# Antibody Fv variants against Protein ApaG

The target is Protein ApaG from Anaeromyxobacter dehalogenans.

Target sequence: MSTAVTEGIEVTVRSTFRPERSEPGRFLFSYSVRVVNQGEAPAQLVSRHWIIVDANGEREEVVGDGVVGQQPHLEPGEHFEYTSFCVLKTPHGSMRGTYRMVRDDGQAFDATIAPFPLVVPGSLN

Starting Fv, numbered sequentially along each chain: VH: EVQLVQSGAEVKKPGSSVKVSCKASGGNFRNDDISWVRQAPGQGLEWMGGIIIIYDLANYAQKFQGRVTITADESTSTAYMELSSLRSEDTAVYYCARAKEFYDPIDSWGQGTLVTVSS VL: NFMLTQPHSVSESPGKTVTISCTRSSGSIDDDPIYWYQQRPGSAPTTVIYRNDKRASGVPDRFSGSIDSSSNSASLTISGLKTEDEADYYCQSIDIFDLILVFGGGTKLTVL

Predicted structure:
């Protein structure tokens, strides 16, 4: 689990290993994200940038519009939740990144997604 | 601006297999999500399965589990769908379809491949 | 998995408005985005609506998409109906649990 707040935008992520969708050399993790606008102005999530690192140190970056086919516009106090997935070649690694947020006046900033682990239970020993 | 070109029409006997190819151009194939959708004569669209190429992760509709295999070859930017144990009701046009990611809309369709299964 | 149910056919006169429904059988229509495709006879489908209510490039603004949480359904609405709108229309969603796509059965639109 990770959490960070950037310019009033709180991003919380929790990951879960999916053993039923995994096999040796291909480990599927689901991750659930909650984005809360704790600030005083609206903001729209317009794009994402993920940095994914596996146990071999191999790095992958994902840049895409929105999240789960959506670009949520959050009024003060509103939240948006979604679940997605990540696949690693190793039984552990990490994810981190940013969401590009745009205010109604067109100003943009990157809300931080604090690093969180992707771990098959027992693989870190 | 991704273009998908499929292999040509095929006539097959019951009990045999068919493998349809789908060559992509104009994009980054490694990042693509490729689906296979079929349409029997006079019927609607039926999703058979797809592959998330970067993960080499194929997923299948329950109806086709065990009969369909979907693969991708990054070196040739080509996806494949193989359907085994063919029967007459498998006669259909088979489309490949592309999205940038799993949650993105399909933004390109292949021209379709007619597979006719006749005894 | 869930299913998406569409009427088999709808018809309406040129210049009028038609609405095609797409009802989700289990889970909430709000959980996953809805897409709409148009297919003319002899052609591959093309995208009309994505992310519930966004028009694809080149799609006229008389096409619109909407979600109704209370009926657990999505709708494609075509106003100012034209004879060229006569086609089959499919809704589609995603099952994130099984990582599959789900298509509706399709609706034949006839413009009389």
């Amino acid at each position: 689990m990770s959490t960070a707040v950037t310019e009033g935008i709180e991003v919380t992520v929790r990951s879960t290993f999916r053993p039923e969708r995994s096999e040796p050399g291909r480990f599927l993790f689901s991750y659930s994200v909650r984005v809360v606008n704790q600030g005083e102005a609206p903001a729209q999530l317009v794009s994402r940038h993920w940095i994914i690192v596996d146990a071999n140190g191999e790095r992958e970056e994902v840049v895409g519009d929105g999240v789960v086919g959506q670009q949520p516009h959050l009024e003060p106090g509103e939240h948006f939740e979604y679940t997605s997935f990540c696949v690693l070649k190793t039984p552990h690694g990490s994810m981190r990144g940013t969401y590009r947020m745009v205010r109604d006046d067109g100003q943009a900033f990157d809300a931080t997604i604090a690093p969180f682990p992707l771990v098959v239970p027992g693989s870190l020993n | 601006e991704v273009q998908l070109v499929q292999s040509g029409a095929e006539v097959k006997k019951p009990g045999s297999s068919v493998k349809v190819s789908c060559k992509a151009s104009g994009g980054n194939f490694r990042n693509d999500d490729i689906s296979w959708v079929r349409q029997a004569p006079g019927q609607g669209l039926e999703w058979m399965g797809g592959i998330i190429i970067i993960y080499d992760l194929a997923n299948y509709a329950q109806k086709f589990q065990g009969r369909v295999t979907i693969t991708a070859d990054e070196s040739t930017s080509t996806a494949y769908m193989e359907l085994s144990s063919l029967r007459s009701e498998d006669t259909a046009v088979y489309y490949c379809a592309r999205a940038k990611e799993f949650y993105d809309p399909i933004d390109s369709w292949g021209q379709g491949t007619l597979v006719t299964v006749s005894s | 998995n869930f299913m998406l149910t569409q009427p088999h056919s709808v018809s309406e006169s040129p210049g009028k408005t038609v609405t095609i429904s797409c009802t989700r059988s289990s889970g909430s229509i709000d959980d996953d985005p809805i897409y709409w495709y148009q297919q003319r006879p002899g052609s591959a489908p093309t995208t009309v609506i994505y992310r519930n209510d966004k028009r694809a490039s080149g799609v006229p603004d008389r096409f619109s998409g909407s979600i109704d949480s209370s009926s657990n359904s999505a709708s494609l609405t075509i106003s100012g109906l034209k004879t060229e709108d006569e086609a089959d229309y499919y809704c589609q969603s995603i099952d994130i649990f099984d990582l599959i796509l789900v298509f509706g059965g399709g609706t034949k639109l006839t413009v009389l």

All structures and binding outcomes here are computed predictions, not measurements.

## CDR-H1, CDR-H2 and the light-chain loops

How is the thermodynamic favourability of binding affected by heavy N31→R?

Prediction: It goes down. Heavy N31, in CDR-H1, has no steady contact with the target, and the arginine variant cannot be placed reliably, so contacts do not explain the loss. The starting design remains the parent, the best design so far, from which each variant is made.

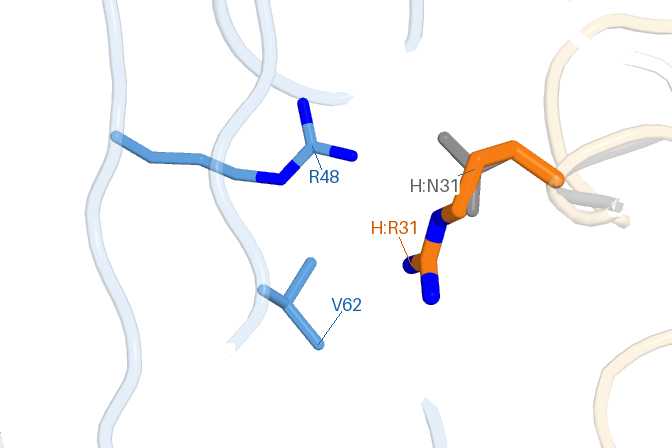
Heavy N31→R with the old binder laid onto the new pose, showing the old side chain in gray, the new one in orange and target R48 and V62 in blue. Throughout, dashed lines are the polar contacts of just the one model drawn; only those that persist from model to model count as bonds in the text.

Do light R51→L and light L99→Q together impair binding to the target?

Prediction: Yes, modelled binding is severely impaired, and the parent stays. Light R51 in CDR-L2 rests against target G69 and hydrogen-bonds to its backbone, while light L99 in CDR-L3 lies against target R21 and F85. The variant has no dependable pose. Losing a hydrogen-bond donor or putting a polar amide beside an aromatic ring could each hurt, but the two cannot be separated.

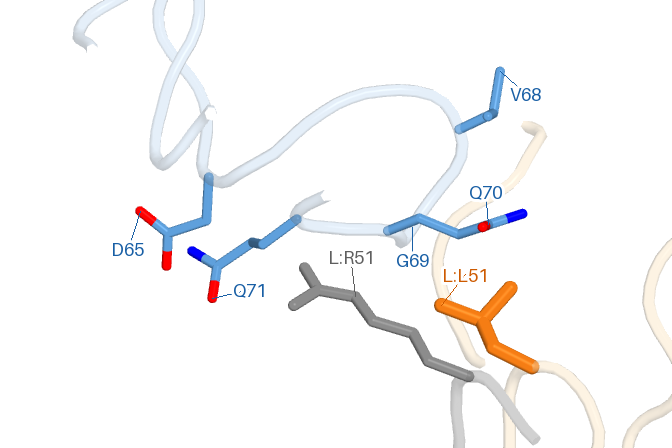
Light R51→L with target D65, V68, G69, Q70 and Q71.

How does the heavy Y55→D variant fare compared with the parent?

Prediction: It fares far worse and is dropped. Heavy Y55 in CDR-H2 covers target F85 and V87, whereas the aspartate variant finds no convincing placement. A short, charged side chain probably cannot stand in for a ring on this hydrophobic patch.

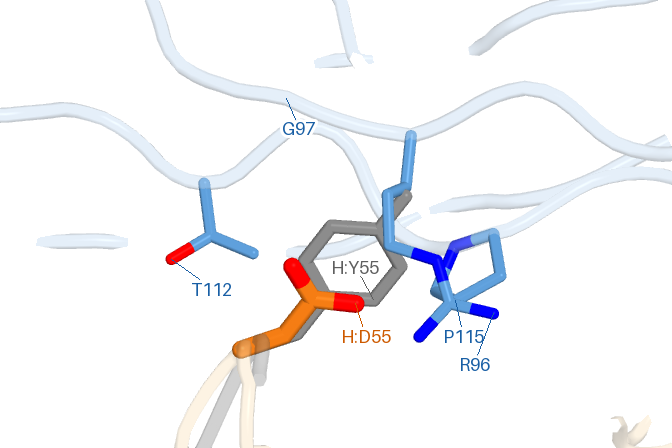
Heavy Y55→D with target R96, G97, T112 and P115, the old binder laid onto the new pose.

Assume heavy I54→K is introduced. Is binding predicted to drop?

Prediction: No, it is predicted to rise. Heavy I54 in CDR-H2 only grazes target E60, while lysine forms a salt bridge with it. A flexible, positive side chain likely suits this acidic neighbour better than a hydrocarbon does. This variant becomes the parent.

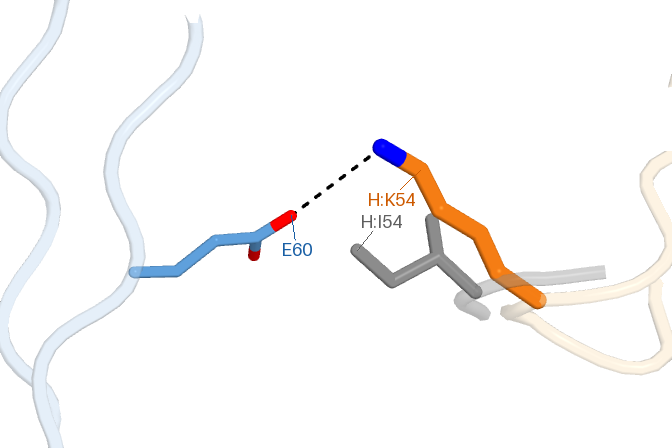
Heavy I54→K with target E60.

## CDR-L3 against target R21 and F85

What does light D98→E do to the thermodynamic favourability of binding?

Prediction: It is essentially unaffected, and the parent stays. Light D98 makes a backbone hydrogen bond and a salt bridge with target R21, and glutamate keeps only the former. New contacts may compensate: heavy Y103 meets target S84, light R51 meets target Q70, and the light F97 backbone bonds to target R21.

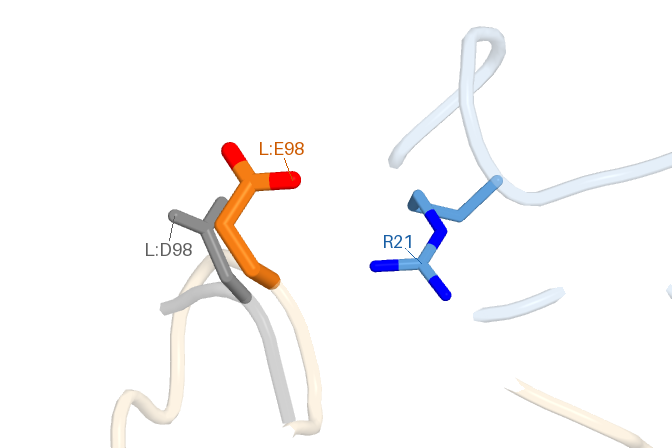
Light D98→E with target R21.

Does light I96→H impair binding to the target?

Prediction: No, modelled binding is left about intact. Light I96 lies along target T83, S84 and F85, but histidine touches only T83. Light D98 gains a salt bridge to target R18, while heavy K54 loses its bridge to target E60. These changes appear to balance, and the parent keeps isoleucine.

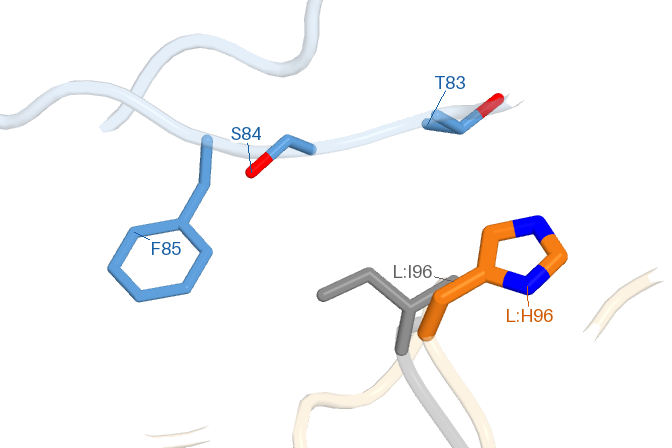
Light I96→H with target T83, S84 and F85.

Briefly, how does the light L99→I variant fare against the target compared with the parent?

Prediction: It fares better and becomes the parent. Both side chains press against target F85, so the contacts do not explain the gain. Isoleucine branches closer to the backbone and may fit the space better while remaining hydrophobic.

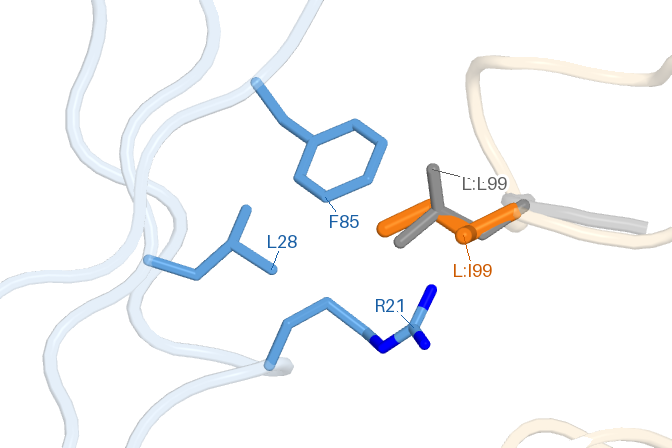
Light L99→I with target R21, L28 and F85.

## Around the target's arginines

Assume heavy D56→G is introduced. Is binding predicted to drop?

Prediction: No, it is predicted to stay level, and the parent is kept. Heavy D56 in CDR-H2 holds target R26 by a backbone hydrogen bond and a salt bridge. Glycine retains only the backbone bond, suggesting that the charge is dispensable. Elsewhere, light P33 settles against target V68 and G69, light R51 loses its bond to G69, and heavy R30 nears the like-charged target K89.

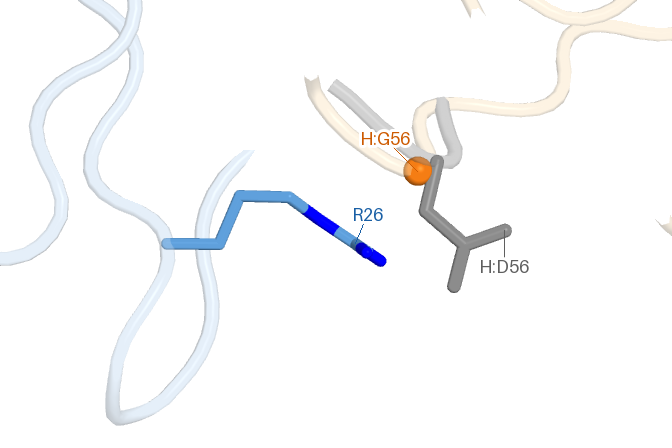
Heavy D56→G with target R26.

How is the favourability of binding affected by heavy Y103→D together with light I34→V?

Prediction: It goes down, and neither replacement is kept. Heavy Y103 in CDR-H3 leans on target V68 and hydrogen-bonds to the target T83 backbone. Aspartate still touches V68 but bonds to the backbone of target V68 and G69 instead. Light position 34, in CDR-L1, has no steady target contact with either residue.

Heavy Y55 gains a backbone bond to target R26 and light P33 meets target V68. However, heavy Y55 leaves target F85, heavy E101 loses its salt bridge to target R48, light R51 loses its bond to target G69, and heavy R30 approaches target K89. The new acid may unsettle its surroundings, though this pair alone cannot assign blame.

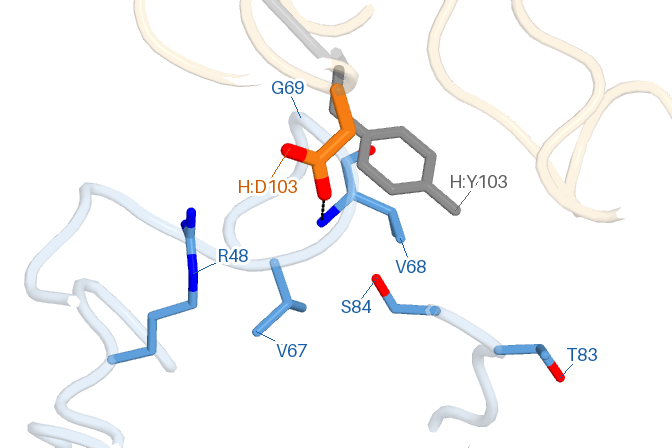
Heavy Y103→D with target R48, V68, G69 and T83.

Does light D98→R impair binding to the target?

Prediction: Yes, modelled binding is impaired, so aspartate stays. Both residues hydrogen-bond to target R21 through their backbone, leaving no lost contact to account for the result. Repulsion between the two arginines is a plausible cause, consistent with glutamate being tolerated here.

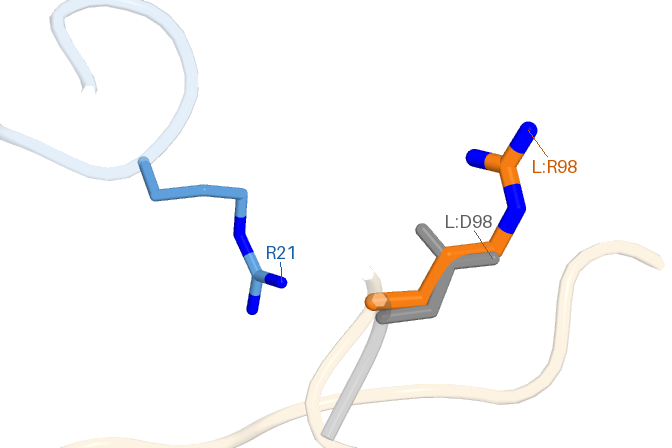
Light D98→R with target R21.

How does the variant carrying heavy F102→L and light F97→D fare compared with the parent?

Prediction: It fares about equally and is not adopted. In CDR-H3, leucine rests on target F85 as heavy F102 does. In CDR-L3, aspartate keeps the backbone bond from light F97 to target R18 but gives up the packing against it. Light D30 gains a backbone bond to target Q70 and light P33 meets target V68, while heavy Y103 and light R51 lose their bonds to target T83 and G69, respectively. Neither replaced ring appears essential in this combination.

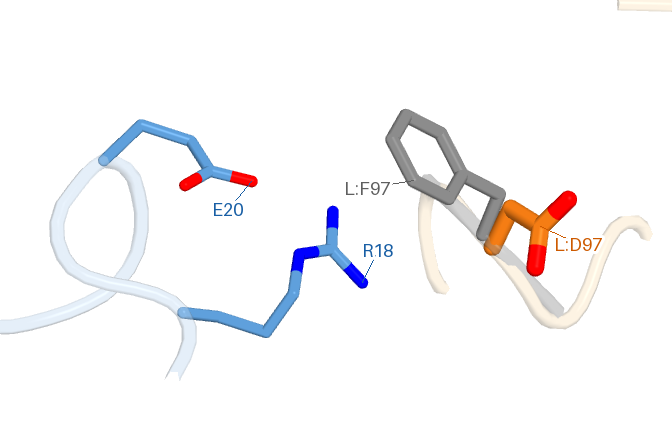
Light F97→D with target R18 and E20.

Suppose heavy E101→W and light P33→I are introduced. Is binding predicted to drop?

Prediction: No, it is predicted to hold level, and the parent stays. Heavy E101 in CDR-H3 forms a salt bridge with target R48, whereas tryptophan lies against target F85. Light P33 in CDR-L1 only brushes target V68 and Q70, while isoleucine sits against V68. Heavy L57 also gains contact with target R26 and L28. The added packing may offset the lost charge pair.

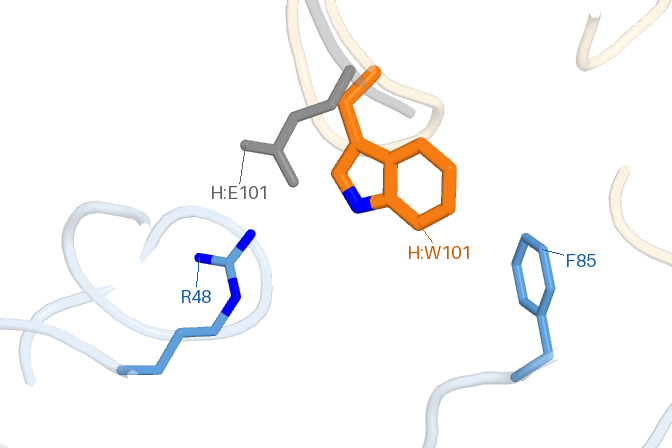
Heavy E101→W with target R48 and F85.

## The surfaces at target E60, V68 and F85

How does heavy K54→R affect the thermodynamic favourability of binding?

Prediction: It is about unchanged, so lysine stays. Arginine preserves the salt bridge to target E60 and adds packing on target E60 and V62. Heavy R30 also pairs with E60, heavy Y55 reaches target C86, and light R51 bonds to the target V68 backbone. The extra contacts bring no clear benefit, suggesting that either positive side chain serves.

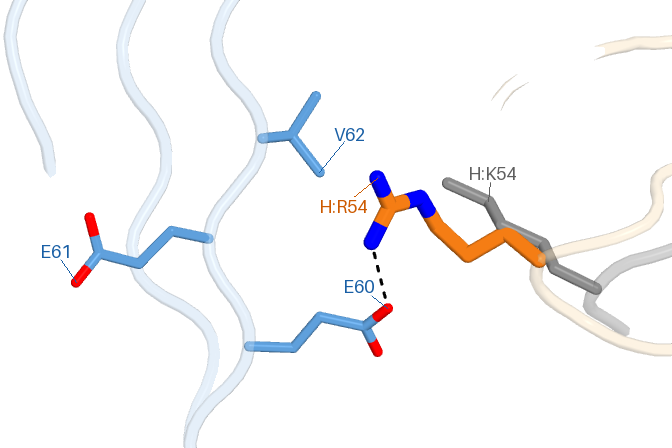
Heavy K54→R with target E60, E61 and V62.

Does heavy Y103→D on its own impair binding?

Prediction: Yes, modelled binding is greatly impaired, and tyrosine stays. Aspartate again touches target V68 and trades the bond to target T83 for bonds to the V68 and G69 backbone. The heavy E101 bridge to target R48 disappears, as do the bonds from light R51 to target G69 and light F97 to target R18. Heavy R30 nears target K89, and light D30 and D31 gain backbone bonds to target Q70.

This replacement is therefore harmful by itself, perhaps because the tyrosine helps position the surrounding loops. Contacts do not reveal why the loss is milder alongside light I34→V.

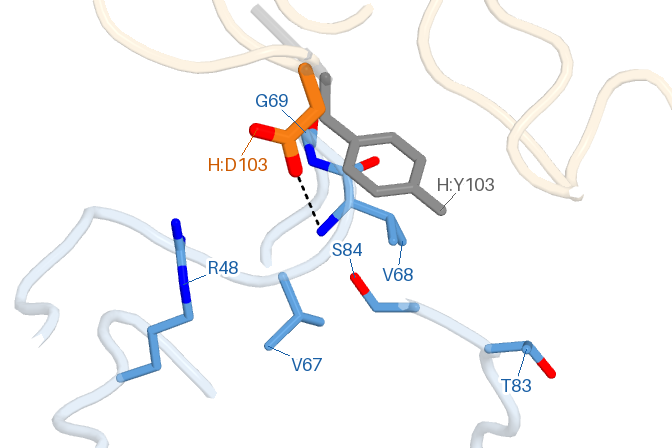
Heavy Y103→D with target R48, V68, G69 and T83.

In short, how does the light I99→Y variant fare compared with the parent?

Prediction: It fares far worse and is discarded. Light I99 sits against target F85, but with tyrosine no trustworthy pose emerges. Since leucine and isoleucine are both accommodated, the site probably calls for a compact aliphatic group, with tyrosine too bulky or too polar at its tip.

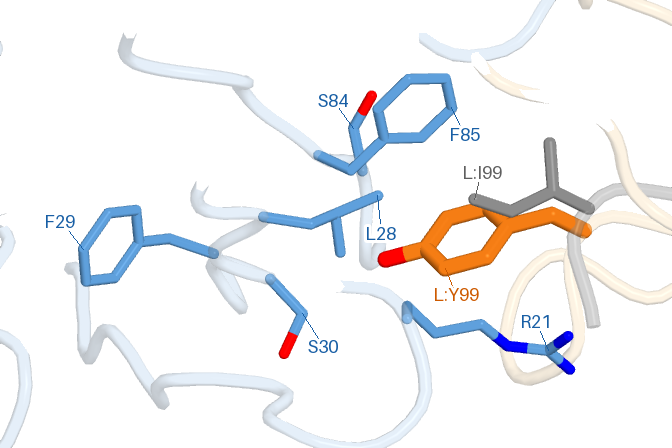
Light I99→Y with target R21, L28, S30 and F85.

## The CDR-H2 and CDR-H1 side

Assume heavy Y55→W and heavy L57→Y are introduced. Is binding predicted to drop?

Prediction: No, it is predicted to rise, and this variant becomes the parent. Tryptophan keeps the contacts of heavy Y55 with target F85 and V87 and extends to C86. Heavy L57 scarcely reaches target R26 and L28, whereas tyrosine lies on target L28 and V87 and hydrogen-bonds to the target R21 backbone. Heavy R30 also gains a salt bridge to target E60. The larger aromatics likely cover the hydrophobic patch more fully, but neither replacement can be credited alone.

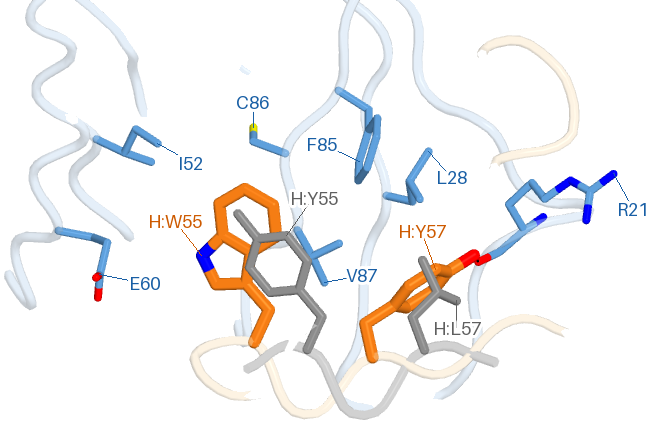
Heavy Y55→W and heavy L57→Y with target R21, L28, F85, C86 and V87.

How is the favourability of binding affected by heavy K54→R in this parent?

Prediction: It is essentially unaffected, and lysine is retained. Here heavy K54 only skims target E60 and V62. Arginine packs against both, forms a salt bridge with E60 and bonds to the target E61 backbone. Heavy Y103 gains a hydrogen bond to target S84, while light D98 loses its backbone bond to target R21. Again, added contacts do not translate into a better result.

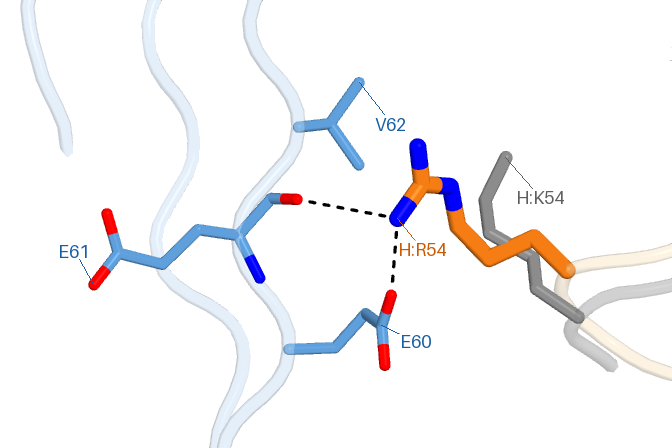
Heavy K54→R with target E60, E61 and V62.

Does heavy N31→R impair binding of this parent to the target?

Prediction: No, modelled binding is left about intact, and the parent stands. Neither residue contacts the target steadily. Heavy K54 and W55 come against target E60 as heavy R30 loses its bridge to it, and light D30 gains a backbone bond to target Q70. The same replacement hurts the starting design, so the improved interface may tolerate it better.

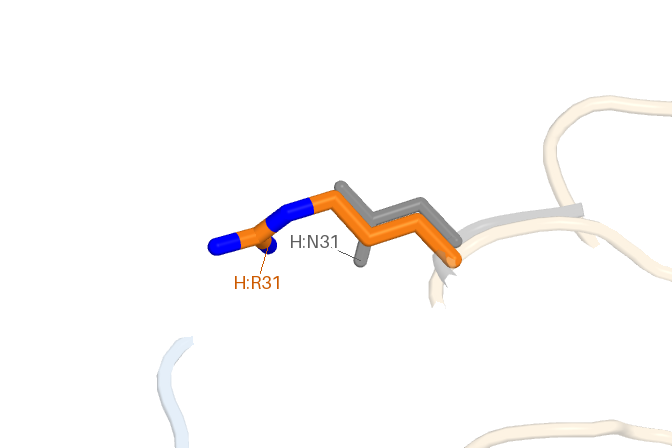
Heavy N31→R, with no target residue near enough to be drawn.

Briefly, how does the heavy D56→E variant fare compared with the parent?

Prediction: It fares about equally, so aspartate stays. Both acids make a backbone hydrogen bond and a salt bridge with target R26. Together with the glycine variant, this suggests that the side chain matters little here.

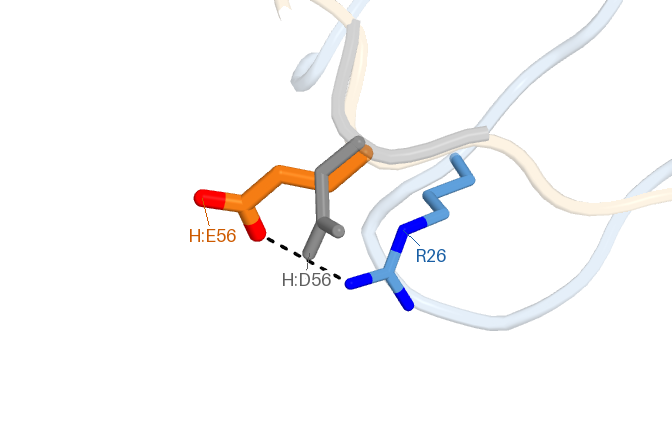
Heavy D56→E with target R26.

## The whole interface

The best design carries heavy I54→K, Y55→W and L57→Y, plus light L99→I. It is predicted to bind far better than the start, with moderate confidence in the modelled interface.

Its sequence is: VH: EVQLVQSGAEVKKPGSSVKVSCKASGGNFRNDDISWVRQAPGQGLEWMGGIIIKWDYANYAQKFQGRVTITADESTSTAYMELSSLRSEDTAVYYCARAKEFYDPIDSWGQGTLVTVSS VL: NFMLTQPHSVSESPGKTVTISCTRSSGSIDDDPIYWYQQRPGSAPTTVIYRNDKRASGVPDRFSGSIDSSSNSASLTISGLKTEDEADYYCQSIDIFDIILVFGGGTKLTVL

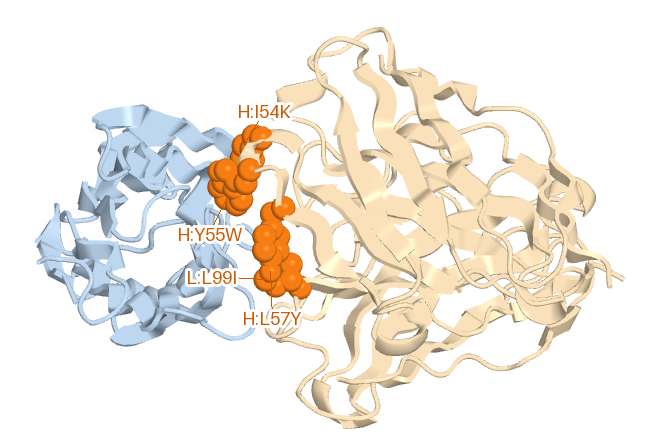
The whole final complex, with the target pale blue, the binder pale orange and side chains that differ from the start as orange spheres.

The predictions favour hydrophobic cover over target F85 and nearby L28 and V87. Heavy I52, W55 and F102 and light I96 and I99 surround F85, and heavy Y57 extends the cover. Large aromatics do best as a pair at heavy 55 and 57, while light 99 prefers a compact aliphatic residue, with isoleucine ahead of leucine. Heavy 103 favours tyrosine over aspartate against target V68 and T83.

Around this core, the predictions favour lysine or arginine at heavy 54 near target E60, although that salt bridge comes and goes, and an acid at light 98 near target R21. Heavy 56 and light 97 hydrogen-bond to target arginines through their backbones and tolerate the replacements tried. The bridge from heavy E101 to target R48 appears exchangeable for packing.

The changes to avoid are aspartate at heavy 55 or 103, tyrosine at light 99, arginine at light 98, and light R51→L combined with L99→Q. Arginine at heavy 31 is at best neutral.